The binder covers a patch of an anti-sigma factor antagonist from Eubacteriales, made of short stretches of helix and the loops beside them. The patch mixes hydrophobic side chains with polar and charged ones, and the binder is a 63-residue miniprotein with three helices. Every structure and binding outcome here comes from computation, and none has been measured.

Target sequence: MVYEVANGVLIYYLPEELDHYAADMLKRKTAHVFDEEEIRYLIFDFSKTQFMDSSGIGLITGRFRMVHDKGGCVYAVHVNETIDRILLMSGIYRILKKMDSLDAIKKEMVKGGYYE

Starting binder: MSEREKEALMDRLYRALKTALNGDDAAAFQRLMAENPGNPVFAAGFDRLMREYFREQRENGAQ

Each variant mutates the binder and is compared with the parent, the best design up to that point.

## Leu21 and Gly23

L21V and G23S both fall in the first helix. Leu21 rests on the target's Met89 and makes a backbone hydrogen bond to its Arg85, which Gly23 only grazes. Would the pair help or hurt the predicted interaction?

Hurt, badly. The variant has no reliable bound pose, so the parent stays. Valine is shorter than leucine and less suited to a helix, which may matter, but the serine could share the blame.

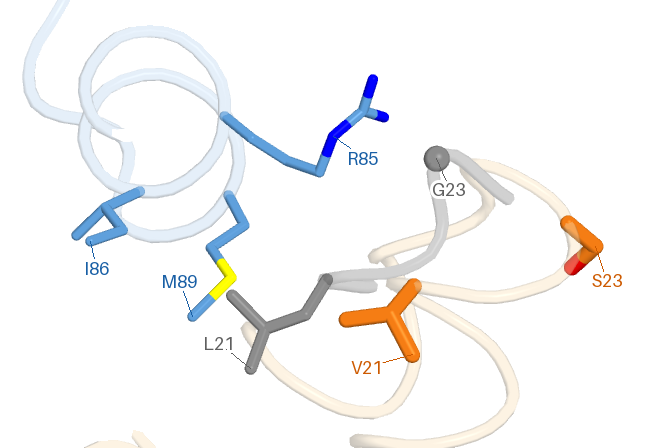
L21V and G23S laid onto the parent's pose near the target's Arg85, Ile86 and Met89, with old side chains gray, new ones orange and target residues blue. Dashes in these pictures mark polar contacts in a single prediction; only those that persist from model to model count as bonds in the text.

## Leu21

L21I changes only the leucine that meets the target's Arg85 and Met89. Is predicted binding weaker or stronger?

Weaker, and the mutation is dropped. Isoleucine keeps those contacts. Elsewhere, the binder's Gln30 gains a hydrogen bond to target Arg94, and its Arg51 swaps target Asp19 for Asp53 as a salt-bridge partner. None of this clearly explains the loss. Like valine, isoleucine branches next to the backbone, a shape this helical site may dislike.

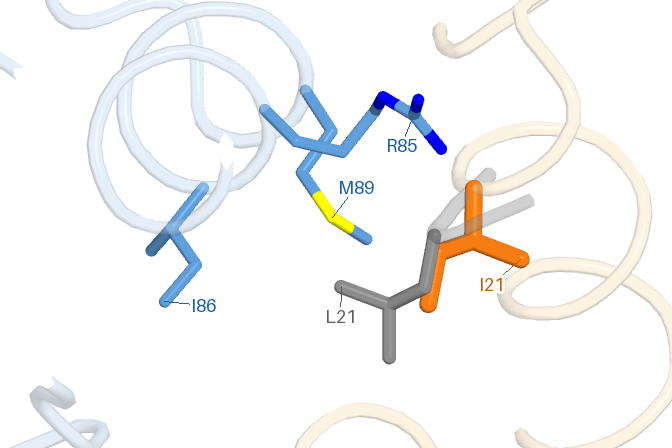
L21I beside the target's Arg85, Ile86 and Met89.

## Asp24

D24G removes a loop side chain that makes only glancing contact with the target's Arg85. What is the expected affinity change?

An increase, and this variant becomes the parent. Gly24 makes a backbone hydrogen bond to that arginine. Glycine allows backbone angles that other residues resist, so it probably lets the loop turn toward the target.

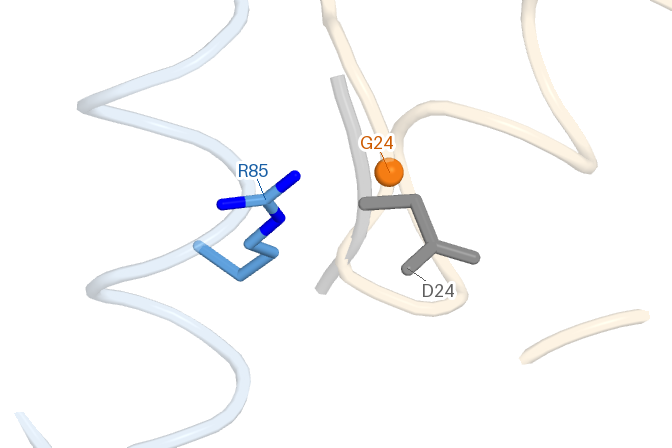
D24G next to the target's Arg85.

## Ala20 and Met33

This variant combines A20E and M33S. Ala20 lies against the target's Met89 and makes a backbone hydrogen bond to its Arg85, while Met33 covers target Ser90. Would these mutations help or hurt the modelled interaction?

Hurt, severely. No dependable pose emerges, and both are discarded. Placing a charge beside a methionine could be costly, as could stripping away the hydrophobic bulk of Met33.

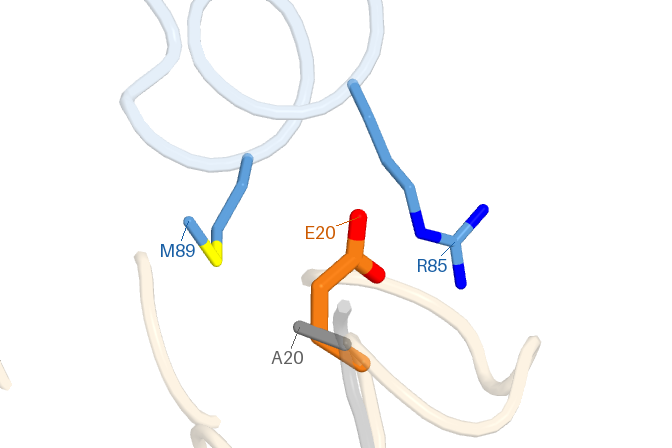
A20E near the target's Arg85 and Met89.

## Ala8 and Asp47

A8E alters a residue with no lasting target contact. It comes with D47N, where the aspartate hydrogen-bonds to the side chain and backbone of target Ser54 and sits against the like-charged target Asp53. Should we expect weaker or stronger binding?

Weaker, so the parent is kept. Asn47 preserves the hydrogen bonds and packing without the charge repulsion, and Glu8 stays clear of the target. The contacts do not account for the decline.

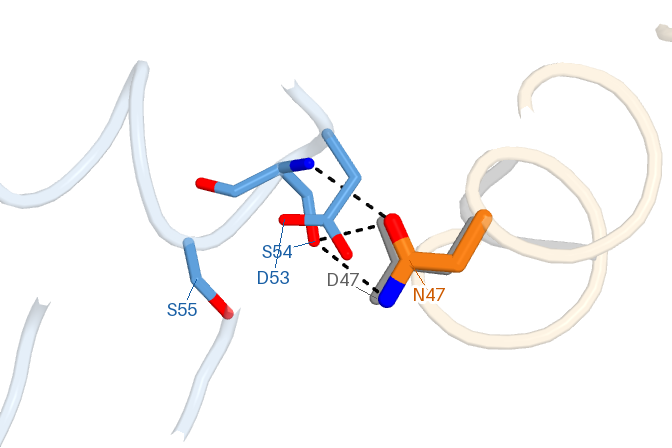
D47N beside the target's Asp53, Ser54 and Ser55.

## Gln30

Q30V replaces a second-helix glutamine that hydrogen-bonds to the backbone of the target's Met89. How is affinity expected to change?

It falls steeply, and the variant is set aside. Val30 hardly reaches that methionine. Being short and nonpolar, it cannot supply the hydrogen bond, which suggests that the glutamine's amide is an important anchor.

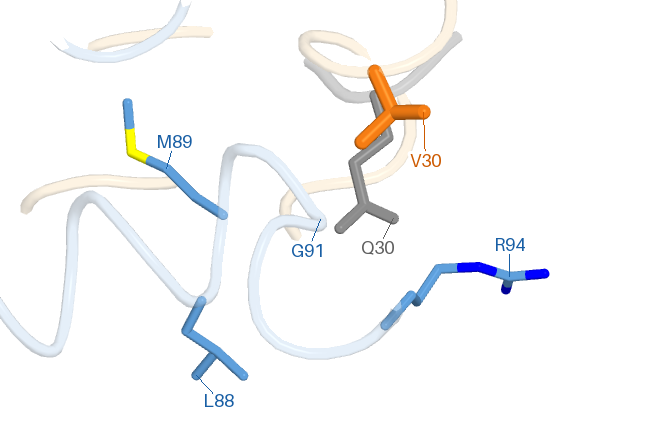
Q30V among the target's Leu88, Met89, Gly91 and Arg94.

## Ala26 and Phe46

A26S changes an alanine touching the target's Met89, and F46V shrinks a ring lying across its Asp53, Ser54 and Ile57. Are they predicted to help or hurt?

Neither, really, and the parent stands. Ser26 still touches target Met89, while Val46 loses steady contact and Arg51 loses its salt bridge to target Asp19. New contacts may compensate: the binder's Gln30 and Met50 settle against target Ser90 and Met89, respectively, and its Tyr53 hydrogen-bonds to target Arg85.

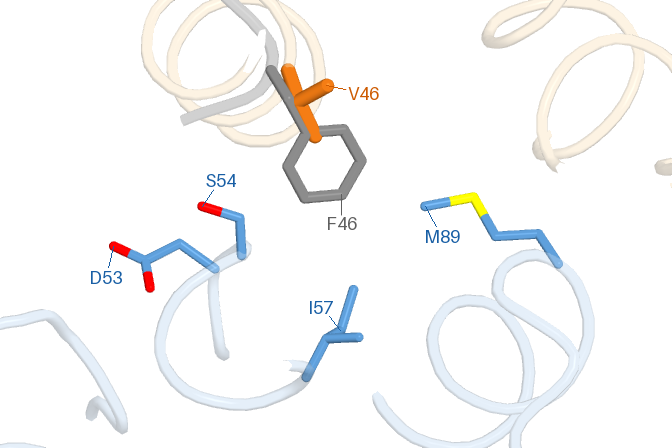
F46V near the target's Asp53, Ser54, Ile57 and Met89.

## Arg51

R51W replaces a third-helix arginine that forms salt bridges with the target's Glu17 and Asp19 and leans on its Phe51. Does the binder come out weaker or stronger in the prediction?

Weaker, and arginine stays. Tryptophan packs against the target's Glu17 and Phe51 but cannot form salt bridges. A bulky neutral ring is probably a poor exchange for a positive charge at this acidic edge.

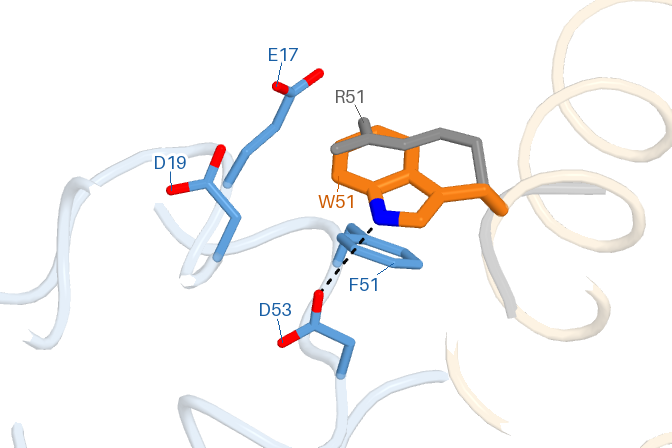
R51W with the target's Glu17, Asp19, Phe51 and Asp53.

## Ala27 and Gln63

A27P sits early in the second helix and Q63N at the binder's C-terminus. Neither original residue holds a steady contact with the target. What happens to the expected affinity?

It rises, and both mutations enter the parent. The new residues also lack steady contacts, but the binder's Gln30, Phe46 and Met50 gain packing on target Ser90, Met89 and Asp53, respectively. Proline often suits a helix's first turn and might steady the fold, though its effect cannot be separated from the asparagine's.

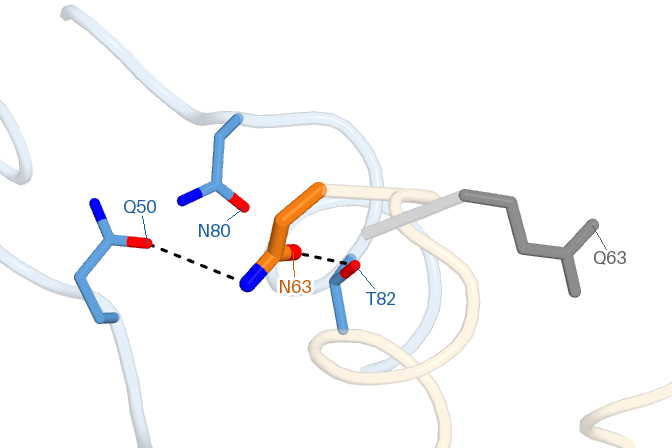
Q63N near the target's Gln50, Asn80 and Thr82, with the old binder laid onto the new pose.

## Phe29 and Gln30

F29W enlarges a ring resting on the target's Met89. Q30L replaces the glutamine, which now hydrogen-bonds to the target's Met89 backbone and Arg94 and packs against its Ser90. Would this help or hurt the computed interaction?

Hurt, greatly. The variant cannot be placed on the target with confidence and is dropped. Leucine, like valine before it, lacks the amide that position 30 seems to need, although crowding by tryptophan may contribute too.

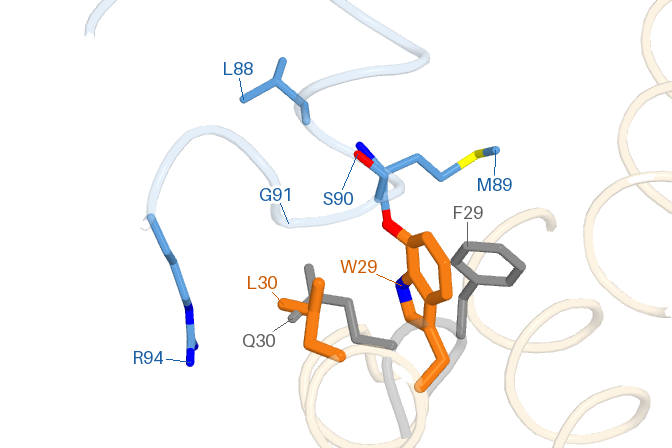
F29W and Q30L beside the target's Leu88, Met89, Ser90, Gly91 and Arg94.

## Gln57 and Ala62

Q57M changes a third-helix residue lying on the target's Thr82, and A62I changes a tail residue that just brushes its Glu81. Is modelled binding weaker or stronger?

Stronger, and both are carried forward. Met57 keeps the threonine contact, while Ile62 packs against target Glu81. The added hydrophobic surface plausibly covers the carbon-rich parts of these polar residues, but neither mutation is tested alone.

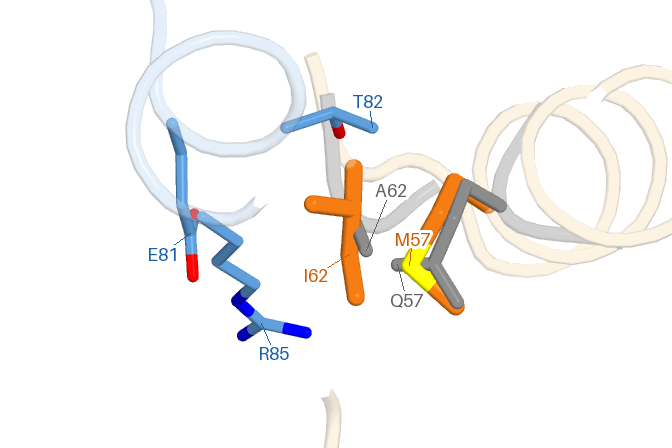
Q57M and A62I near the target's Glu81, Thr82 and Arg85.

## Gly23 and Asp47

G23A, at a position now without steady target contact, accompanies D47N. In this parent, Asp47 hydrogen-bonds to the target's His20 and Ser54 and still lies against its Asp53. What change in affinity is predicted?

An increase, giving a new parent. Asn47 holds target Ser54 and sheds the repulsion, though the bond to target His20 goes; Ala23 makes no lasting contact.

The interface also shifts. The binder's Phe29 reaches target Ser90, while its Gln30 and Tyr53 hydrogen-bond to the backbones of target Leu88 and Thr82. Its Leu17 and Ala20 ease off target Met89, and Phe46 leaves target Ile57. Alanine may stabilize the first helix, and since D47N fared worse alongside A8E, the gain cannot simply be credited to removing a charge.

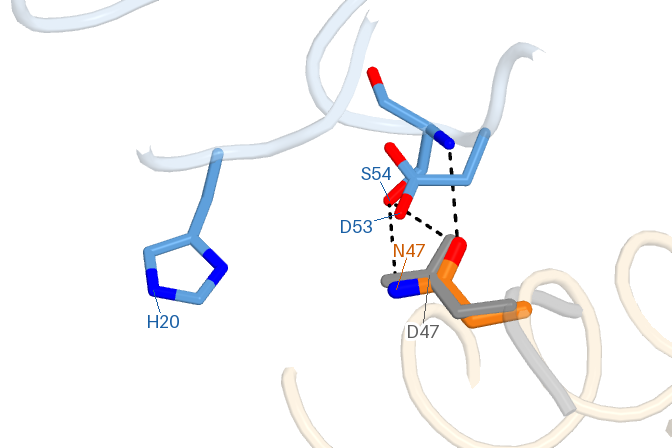
D47N with the target's His20, Asp53 and Ser54.

## Arg58

R58K exchanges one positive side chain for another at a third-helix position with no persistent target contact. Would it help or hurt predicted binding?

Neither, really, and arginine is retained. Lysine also leaves the target alone, so the interface probably has little reason to prefer either.

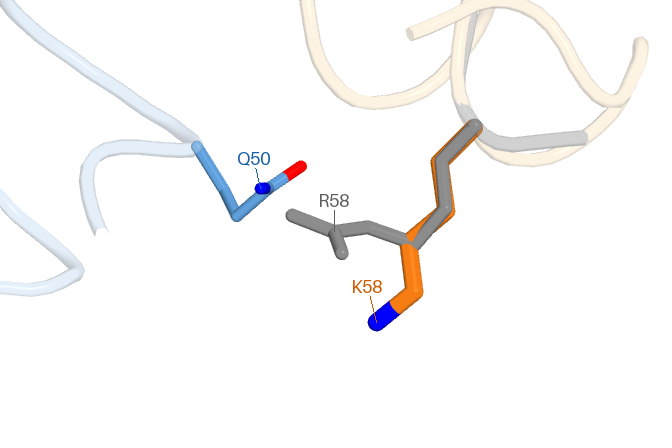
R58K near the target's Gln50.

## Ala20 and Phe54

A20Y enlarges an alanine that now only skims the target's Met89. F54V replaces a ring nestled among the target's Gln50, Phe51, Met52, Thr82, Ile83 and Ile86. Weaker or stronger, by prediction?

Much weaker, with no trustworthy pose, so the parent remains. Valine probably leaves this largely hydrophobic pocket underfilled. Tyrosine could also crowd position 20, where a larger residue was part of an earlier steep loss.

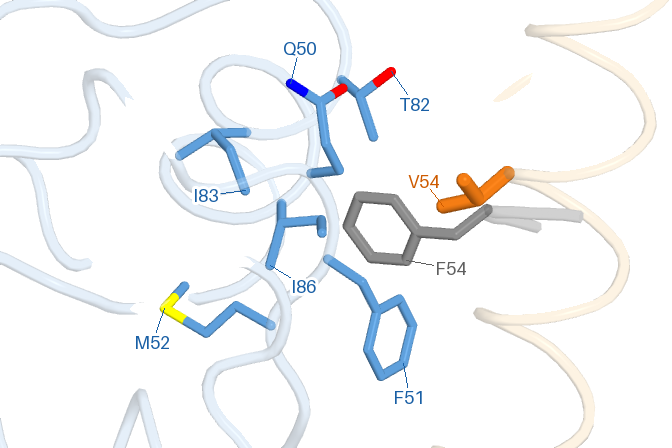
F54V among the target's Gln50, Phe51, Met52, Thr82, Ile83 and Ile86.

## Met50 and Arg51

M50R and R51N change neighbors in the third helix. Met50 packs against the target's Phe51, Asp53 and Ile86, while Arg51 now simply rests on target Phe51. What is the expected effect on affinity?

A large decrease. No convincing pose is found, and the pair is dropped. Burying arginine against hydrophobic residues is likely to be costly even with an aspartate nearby, and the short asparagine may lose the contact with the target's ring.

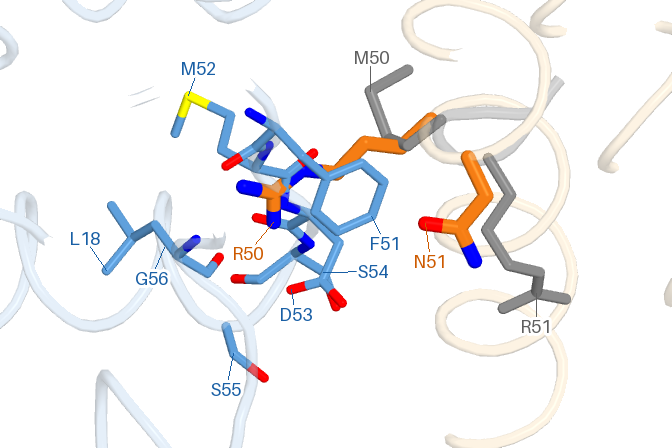
M50R and R51N laid onto the parent's pose near the target's Phe51, Met52, Asp53 and Ser54.

## Ala26 and Asn47

A26P alters the alanine touching target Met89. N47D restores aspartate where asparagine packs on target Asp53 and hydrogen-bonds to target Ser54. Would these help or hurt in the model?

Neither, really, so the parent is unchanged. Pro26 keeps the methionine contact and Asp47 keeps the hydrogen bonds, although the like charges meet again and the binder's Ile62 slips off target Thr82. Unless proline masks a cost, the charge at position 47 seems to matter little.

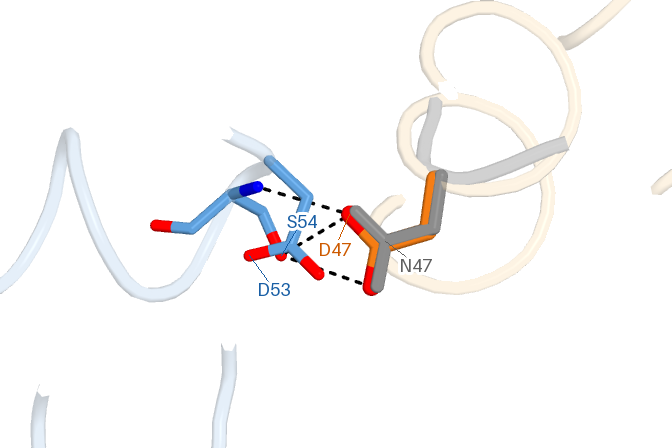
N47D beside the target's Asp53 and Ser54.

## Ala26

A26M lengthens the small side chain that touches the target's Met89. Is the binder predicted to be weaker or stronger?

Neither, and alanine stays. Met26 reaches target Leu88 as well as Met89, with no evident benefit. Together with the serine and proline variants, this suggests a tolerant position at the rim.

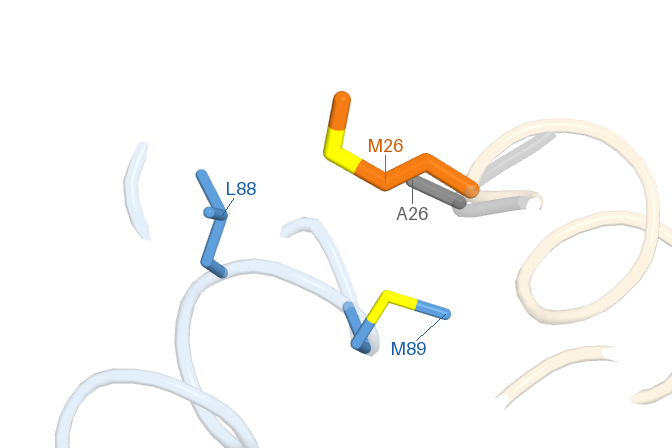
A26M against the target's Leu88 and Met89.

## What the target wants

The best design carries G23A, D24G, A27P, D47N, Q57M, A62I and Q63N. It has a confidently modelled interface and is predicted to bind far better than the starting binder.

Final binder: MSEREKEALMDRLYRALKTALNAGDAPAFQRLMAENPGNPVFAAGFNRLMREYFREMRENGIN

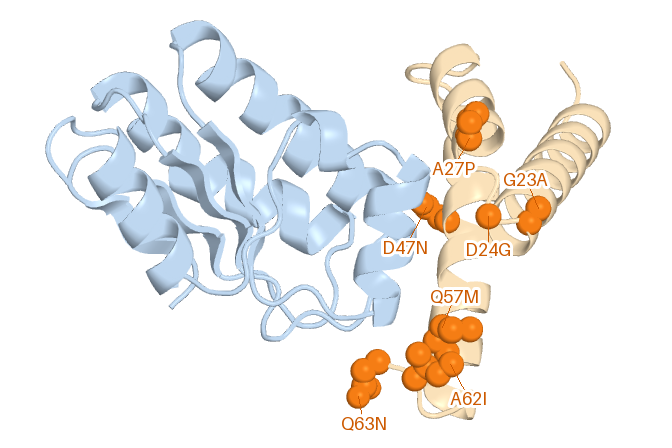
The whole final complex, with the target pale blue, the binder pale orange and side chains that differ from the start as orange spheres.

The predictions favor hydrophobic cover over two neighboring areas. The binder's Leu21, Phe29 and Met33 gather around target Met89 and Ser90, while its Met50 and Phe54 lie over target Phe51 and Ile86. Its Tyr53, Met57 and Ile62 extend the cover onto target Thr82. Support for individual residues is mostly indirect, since many changed only in pairs and Tyr53 is never varied.

Among the binder's polar residues, the clearest preference is for Gln30, whose amide reaches the target's Leu88 and Met89 backbone and its Arg94. Asparagine or aspartate at position 47 can hydrogen-bond to target Ser54. Arginine is favored over tryptophan at 51, although its salt bridges do not persist in the final model. Glycine suits the loop at 24, while positions 26 and 58 appear forgiving.

The predictions weigh against valine or isoleucine at 21 and a nonpolar residue at 30. More tentatively, they discourage large residues at 20, a charge at 50 and small side chains at 33 or 54.